# A ranked series of nanobody mutants against a FeoA-like protein

The target was the ferrous iron transporter FeoA-like domain-containing protein.

Target sequence: MKKGIKKLSSLATGKSAVIIEFEKDDLHIKLMEMGCVPGETVKIEKIAPLGDPISIMVAGYNLSLRKTEADHIWVEEI

Starting nanobody, numbered sequentially along the chain: EVQLVESGGGLVQAGGSLRLFCAASGFTLSDYNVAWLRQAPGKRREWVAMIFTSGGTYWADSVKDRFTISRDNAKNTVSLQMNSLKPEDTAIYFCAAFPPYVDISEENAAHWGQGTQVTVSS

Folding the sequences together gives this model.
């Protein structure tokens, strides 16, 4: 917990983090169904030039998120 | 006026317990992520525990299983239950409130309390 807690959408390409928590709304259920669960490690693989979509490695596979979806995920950078 | 105020600090023997409170006035604390930080003499301020607007919690490894953070939205407070206290827990404890749309870092805190002293004697 040395750098505080970031939104996944704030992480730069190539960085890895652990999923900690979600924003308070319905979207977290869909994110968890896609493998974005607390305790999982994610890596930012690519961010499109307009900041959307964001490609991540999570749970052993690549997942493409809209920036608004990534905005709902709190992470601790490794 | 807008305030965030810590209370509950004091002197306690090792192995004892203490409960800290963080009370907000002039704003709704449940709209904010809230963290406790602490600063021991001669050390940098460190994160202790965090409670999100969702109700989810997060802990520093050094306090895991000994400290519990919780909200009371009706009283507009957050509390930190500290059990099995050790001399190394001696510090000034601060609570801080963070807007939900920005990274949770010391620079982004919207409100800070003044701090409350916790002293754990052996």
């Amino acid at each position: 917990m040395k750098k505080g807690i970031k939104k996944l959408s704030s992480l730069a390409t190539g960085k890895s983090a652990v999923i900690i928590e979600f924003e308070k709304d319905d979207l977290h259920i869909k994110l968890m169904e896609m493998g974005c669960v607390p305790g999982e490690t994610v890596k930012i693989e690519k961010i499109a030039p307009l900041g959307d979509p964001i490609s991540i490695m999570v749970a052993g596979y690549n997942l493409s998120l809209r920036k608004t979806e990534a905005d709902h995920i709190w992470v601790e950078e490794i | 006026e807008v305030q965030l105020v810590e209370s509950g600090g004091g002197l306690v023997q090792a192995g004892g317990s203490l409960r800290l409170f963080c009370a907000a006035s002039g704003f709704t604390l449940s709209d904010y992520n809230v963290a406790w930080l602490r600063q021991a003499p001669g050390k940098r301020r460190e994160w202790v525990a965090m409670i999100f607007t969702s109700g989810g919690t997060y802990w520093a490894d050094s306090v895991k299983d000994r400290f519990t953070i919780s909200r009371d939205n009706a009283k507009n407070t957050v509390s930190l239950q500290m059990n099995s206290l050790k001399p190394e827990d001696t510090a000034i404890y601060f609570c801080a409130a963070f807007p939900p749309y920005v990274d949770i870092s010391e620079e982004n805190a919207a409100h800070w309390g003044q701090g409350t002293q916790v002293t754990v004697s052996s």

All structures and changes in binding below were computed, and none was measured.

## 1. p.Asp103Ser

Once p.Asp103Ser was introduced into the binder's CDR3, the predicted interaction weakened. Asp103 had rested against target Lys6 and hydrogen-bonded to the target's Lys7 backbone and helical Ser10. The mutant could not be placed reliably, but serine plausibly lacked the reach and charge for this lysine-bearing loop. The starting design remained the template, meaning the best design so far.

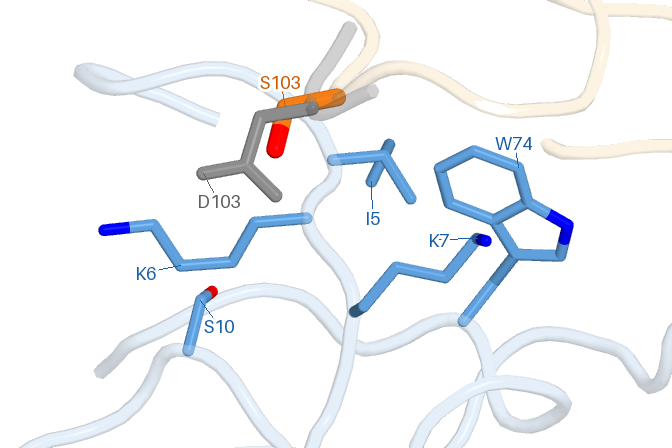
The p.Asp103Ser site, with the old side chain in gray, the new one in orange and target Ile5, Lys6, Lys7, Ser10 and Trp74 in blue. Here and below, any dashes link polar atoms that lie close in one sampled model; the text counts only contacts that most of the models share.

## 2. p.Pro100Lys

The verdict on p.Pro100Lys in CDR3 was essentially unchanged predicted binding. Proline had only grazed target Lys7, Glu23 and Trp74, and lysine found no lasting partner, even in the acidic Glu23. Little seemed lost or gained, and the template stood.

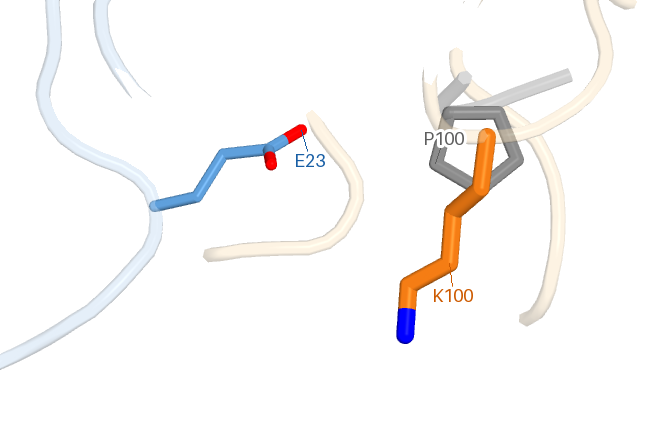
Binder p.Pro100Lys beside target Glu23.

## 3. p.Ile104Leu

When we introduced p.Ile104Leu into CDR3, we saw looser predicted binding. Ile104 had made a backbone-to-backbone hydrogen bond with target Ile5 while packing against target Ile5 and Trp74. The mutant's pose was uncertain. Since leucine has the same size but branches farther from the backbone, shape probably mattered. Isoleucine stayed.

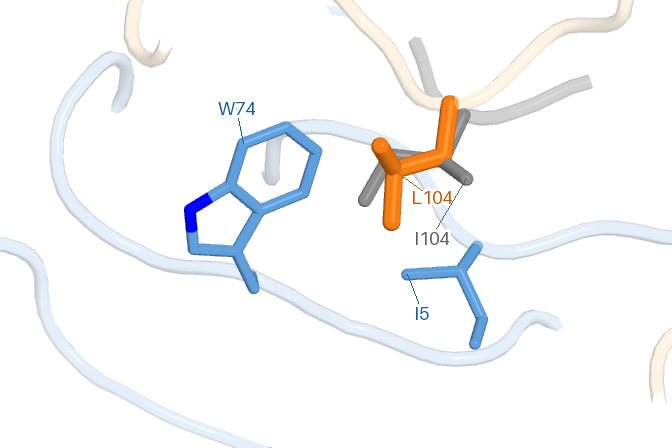
Binder p.Ile104Leu with target Ile5 and Trp74.

## 4. p.Val102Trp

Our calculations indicated that p.Val102Trp in CDR3 was roughly neutral toward complex formation. Valine had brushed target Trp74, and the much larger tryptophan only skimmed target Lys7 and Trp74. The extra bulk apparently found nothing to fill and was not kept.

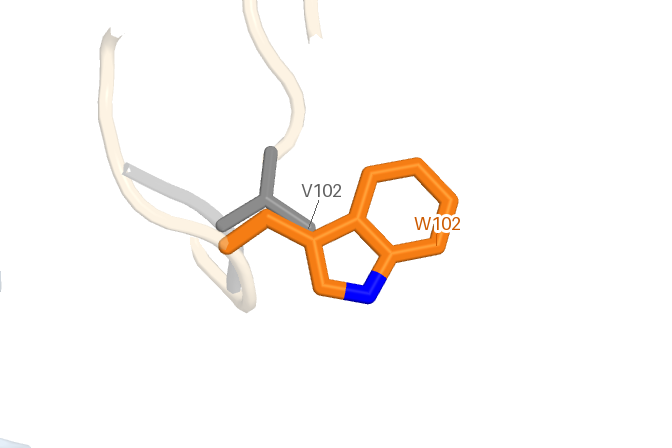
Binder p.Val102Trp, with no target residue near enough to draw.

## 5. p.Met50Ile

The binder bearing p.Met50Ile in CDR2 was predicted to stick to the target better than the template. Both side chains lay against Met1 and Ile5 in the target's N-terminal loop, so the contacts alone did not explain the gain. The stiffer isoleucine may have served the same hydrophobic patch with less freedom to lose. This mutant became the template.

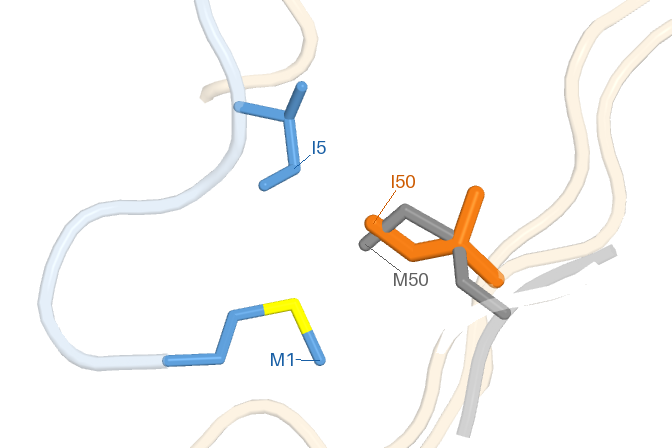
Binder p.Met50Ile with target Met1 and Ile5.

## 6. p.Ser54Glu

Once p.Ser54Glu was introduced into CDR2, the modelled interaction weakened sharply. Serine had hydrogen-bonded to Glu21 on a target strand, and no dependable pose emerged for the mutant. Replacing a small hydroxyl with a long acidic side chain likely set two negative charges against each other. Serine was retained.

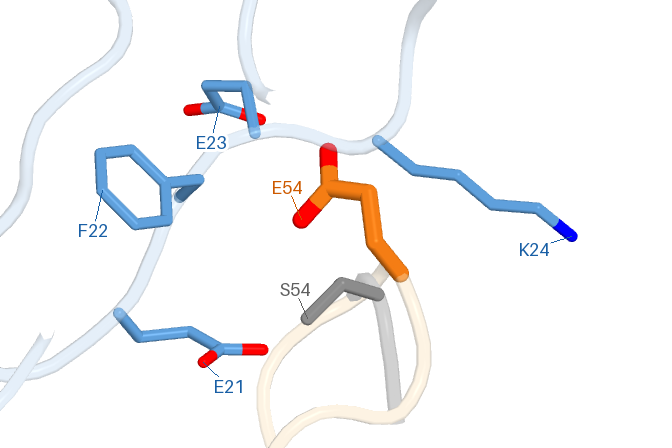
Binder p.Ser54Glu near target Glu21, Phe22, Glu23 and Lys24.

## 7. p.Ile104Trp

The verdict on p.Ile104Trp was greatly reduced predicted binding. Isoleucine had fitted against target Ile5 and Trp74, whereas the mutant had no convincing placement. An indole ring may have been too bulky to let the binder's backbone pair with that of target Ile5. The template was unchanged.

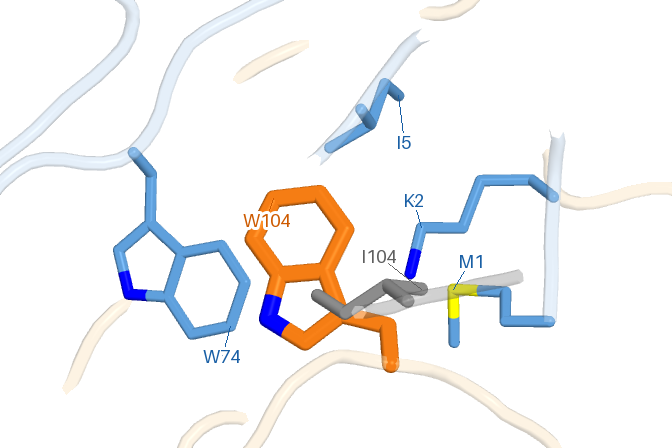
Binder p.Ile104Trp with target Met1, Lys2, Ile5 and Trp74.

## 8. p.Trp59Tyr and p.Asp103Trp

When we introduced p.Trp59Tyr in CDR2 together with p.Asp103Trp in CDR3, we saw far looser predicted binding. Trp59 had scarcely reached target Met1, while Asp103 had engaged target Lys6, Lys7 and Ser10. The mutant's contacts could not be assigned reliably. Losing the aspartate's hydrogen bonds was a plausible cause, but neither substitution was tested alone. Both were dropped.

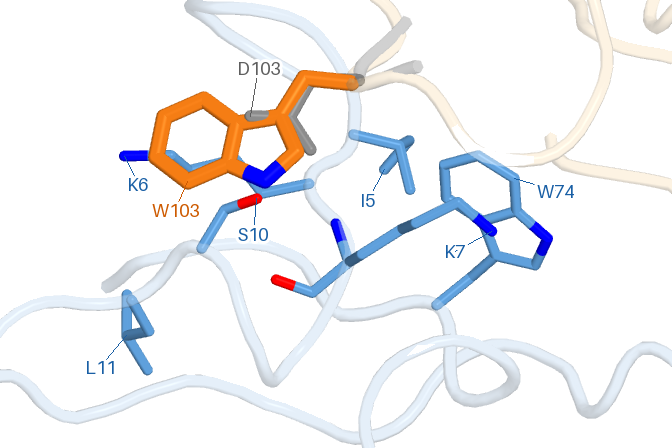
Binder p.Asp103Trp, laid onto the earlier design's pose, with target Ile5, Lys6, Lys7, Ser10, Leu11 and Trp74.

## 9. p.Ile104Leu

Our calculations indicated that p.Ile104Leu, now on the Ile50 template, strongly disfavored complex formation. Isoleucine's hold on target Ile5 and Trp74 again gave way to an uncertain pose. A loss on two templates suggested that hydrophobicity alone was insufficient here, and leucine was set aside.

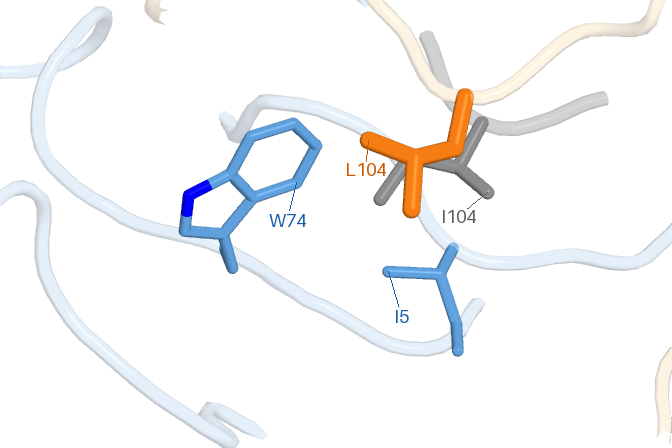
Binder p.Ile104Leu beside target Ile5 and Trp74.

## 10. p.Ile104Thr

The binder bearing p.Ile104Thr was predicted to stick far worse than the template, and its position on the target was unresolved. Threonine branches like isoleucine but is smaller and polar, so it probably covered target Ile5 and Trp74 poorly. Taken with leucine and tryptophan, this pointed to a joint need for size, shape and nonpolar character. Ile104 remained.

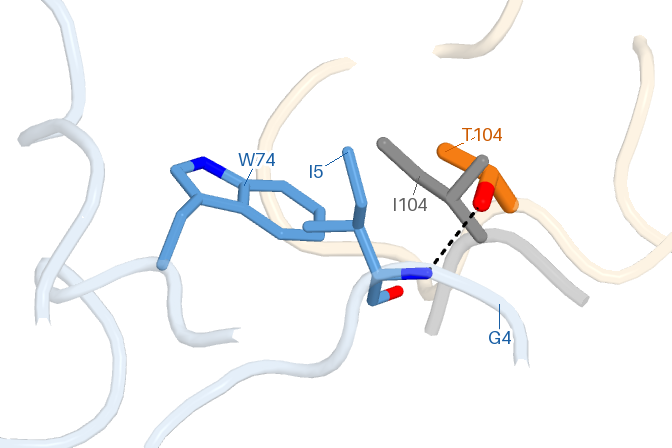
Binder p.Ile104Thr with target Gly4, Ile5 and Trp74.

## 11. p.Tyr101Ser

Once p.Tyr101Ser was introduced into CDR3, the predicted interaction strengthened. Tyrosine and serine each made only glancing contact with target Lys7, which left the gain unexplained. A smaller residue may have let the binder's loop settle more easily. Ser101 joined Ile50 in the template.

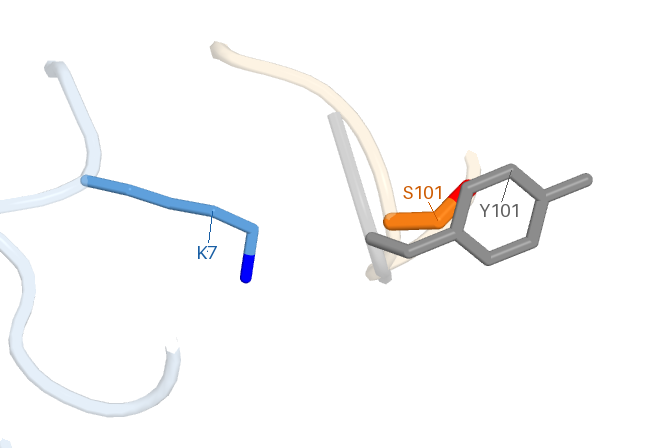
Binder p.Tyr101Ser beside target Lys7.

## 12. p.Phe52Leu

The verdict on p.Phe52Leu in CDR2 was reduced predicted binding. Phenylalanine had spanned the target's loop residue Ile5 and strand residues Ile20, Glu21 and Trp74, but leucine reached only Trp74. The binder's framework Trp47 picked up a contact with target Lys3, evidently too little to compensate. The broad ring seemed necessary to bridge this patch and was kept.

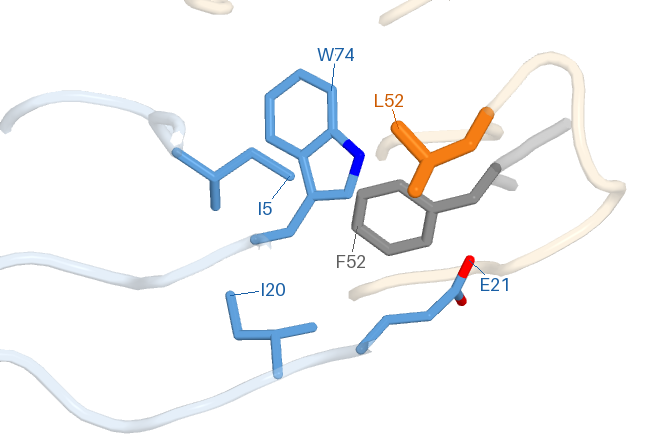
Binder p.Phe52Leu with target Ile5, Ile20, Glu21 and Trp74.

## 13. p.Asp103Gln

When we introduced p.Asp103Gln, we saw much looser computed binding. Glutamine still leaned on target Lys6 but lost the hydrogen bonds to the target's Lys7 backbone and Ser10. Elsewhere, binder Trp47 lost target Gly4 and binder Tyr58 lost target Ile5, suggesting that the longer, neutral side chain disturbed the wider fit. It was not adopted.

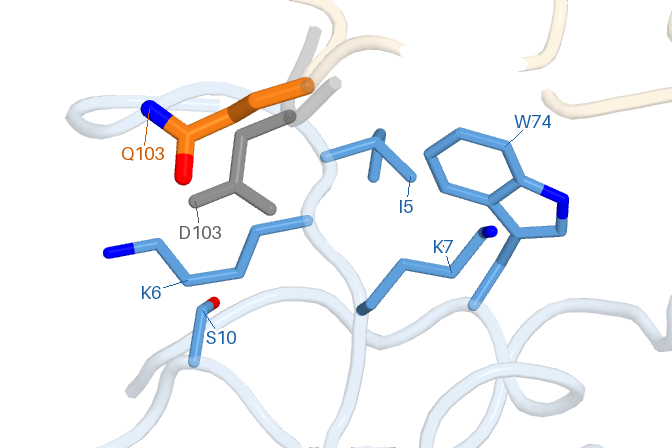
Binder p.Asp103Gln with target Ile5, Lys6, Lys7, Ser10 and Trp74.

## 14. p.Asp103Ser

Our calculations indicated that p.Asp103Ser, on the template carrying Ile50 and Ser101, strongly disfavored complex formation. Like glutamine, serine kept the contact with target Lys6 and lost both hydrogen bonds. Neither a shorter nor a longer polar residue had sufficed, which implied that the site favored a precisely placed carboxylate. Asp103 stayed.

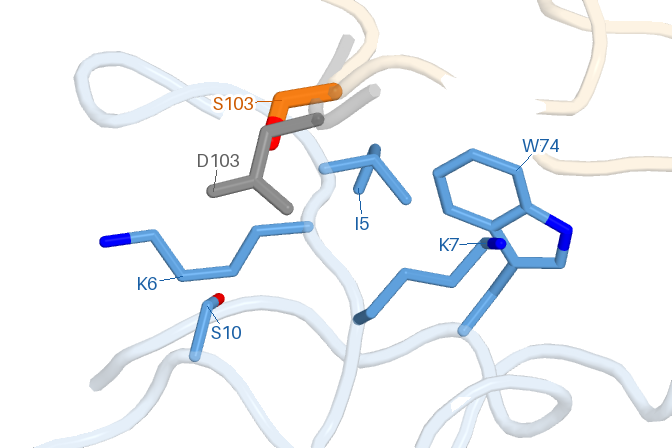
Binder p.Asp103Ser with target Ile5, Lys6, Lys7, Ser10 and Trp74.

## 15. p.Tyr58His

The binder bearing p.Tyr58His in CDR2 was predicted to hold the target better than the template. Histidine preserved tyrosine's packing against target Met1, Ile5 and Ile20 and its hydrogen bond to target Glu76, although it no longer packed against that glutamate. The smaller ring may have met the acidic strand residue with less crowding. His58 was carried forward.

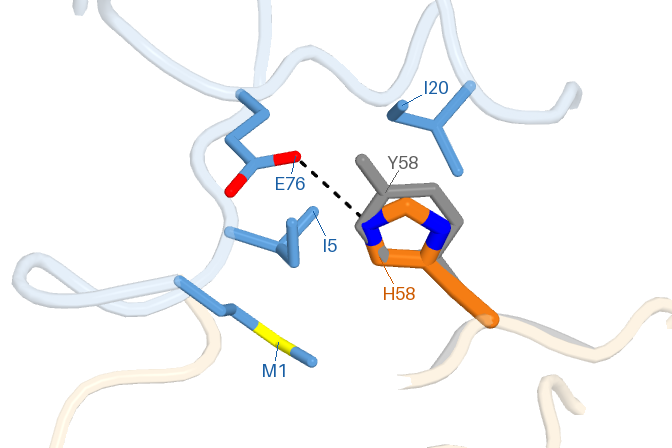
Binder p.Tyr58His with target Met1, Ile5, Ile20 and Glu76.

## 16. p.Gly56His

Once p.Gly56His was introduced into CDR2, the modelled interaction weakened. Glycine had hardly touched target Glu21, whereas histidine both packed against it and hydrogen-bonded to it. However, binder Phe52 lost its contact with target Ile5. That loss, or strain from replacing a flexible glycine, may have outweighed the new bond. The template kept Gly56.

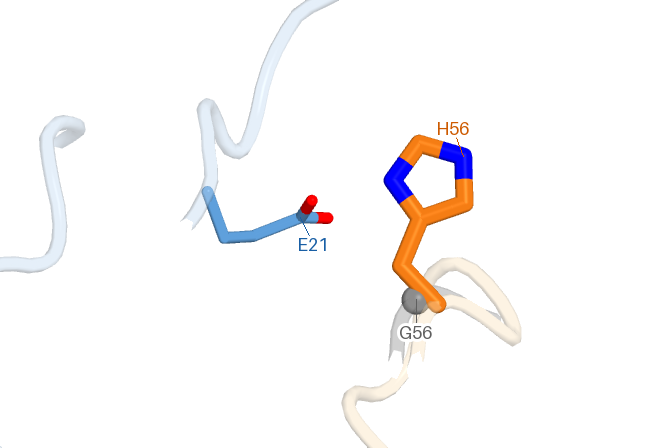
Binder p.Gly56His beside target Glu21.

## 17. p.Trp59Phe and p.Ser105Ile

The verdict on p.Trp59Phe in CDR2 combined with p.Ser105Ile in CDR3 was improved predicted binding. Position 59 only brushed target Met1 before and after. Ser105 had lacked a stable partner, whereas Ile105 lay against target Lys6, presumably along its hydrocarbon stem. That contact offered a possible explanation, though the two effects were not separated. Both substitutions entered the template.

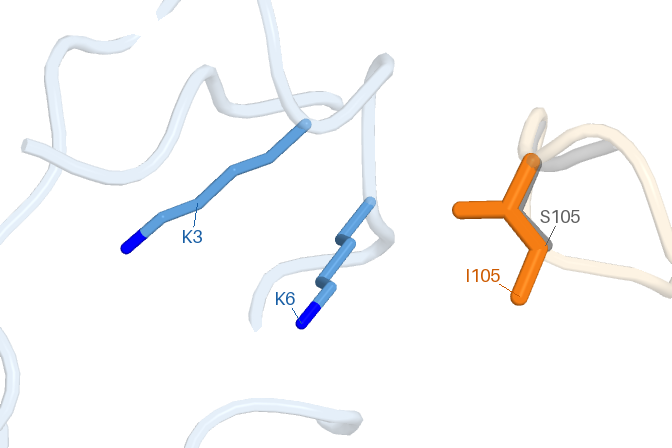
Binder p.Ser105Ile with target Lys3 and Lys6.

## 18. p.Val102Lys

When we introduced p.Val102Lys into CDR3, predicted binding held about steady. Valine and lysine both just skirted target Lys7 and Trp74. As with tryptophan earlier, the position seemed too peripheral for its side chain to matter much, and valine remained.

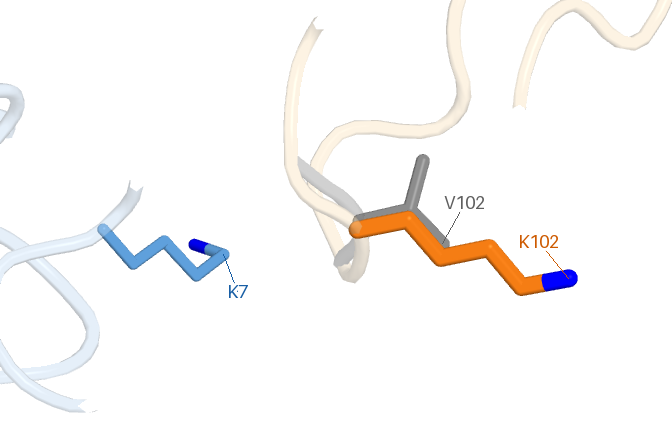
Binder p.Val102Lys beside target Lys7.

## The best design and what the target favored

The best design carried p.Met50Ile, p.Tyr58His, p.Trp59Phe, p.Tyr101Ser and p.Ser105Ile, and was predicted to bind far better than the start. Its interface was modelled with confidence and included a hydrogen bond from the backbone of binder Pro100 to target Lys7.

Final sequence: EVQLVESGGGLVQAGGSLRLFCAASGFTLSDYNVAWLRQAPGKRREWVAIIFTSGGTHFADSVKDRFTISRDNAKNTVSLQMNSLKPEDTAIYFCAAFPPSVDIIEENAAHWGQGTQVTVSS

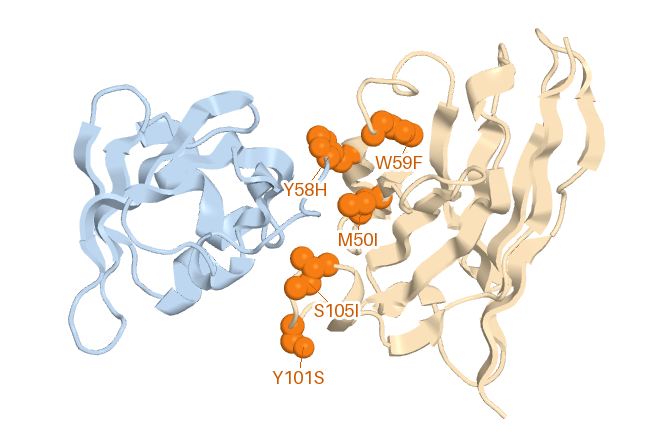
The whole final complex, with the target in pale blue, the binder in pale orange and the side chains that differ from the start as orange spheres.

The predictions favored a binder that gripped the target's N-terminal loop and covered the neighboring strands. In CDR3, that meant aspartate at 103 to hydrogen-bond with the target's Lys7 backbone and Ser10, and isoleucine at 104 to fit target Ile5 and Trp74. In CDR2, they favored a branched hydrophobic residue at 50, a broad aromatic ring at 52, a small hydrogen-bonding residue at 54 facing target Glu21, and histidine at 58 facing target Glu76. Framework Trp47 covered target Met1 and Gly4 but was never varied. At the binder's edges, serine at 101 and the pairing of Phe59 with Ile105 were preferred, while the substitutions tried at 100 and 102 made little difference.

The predictions argued against replacing binder Asp103 or Ile104, even conservatively, trading the ring at 52 for leucine, placing an acid at 54, or adding bulk at 56 at the expense of packing against target Ile5.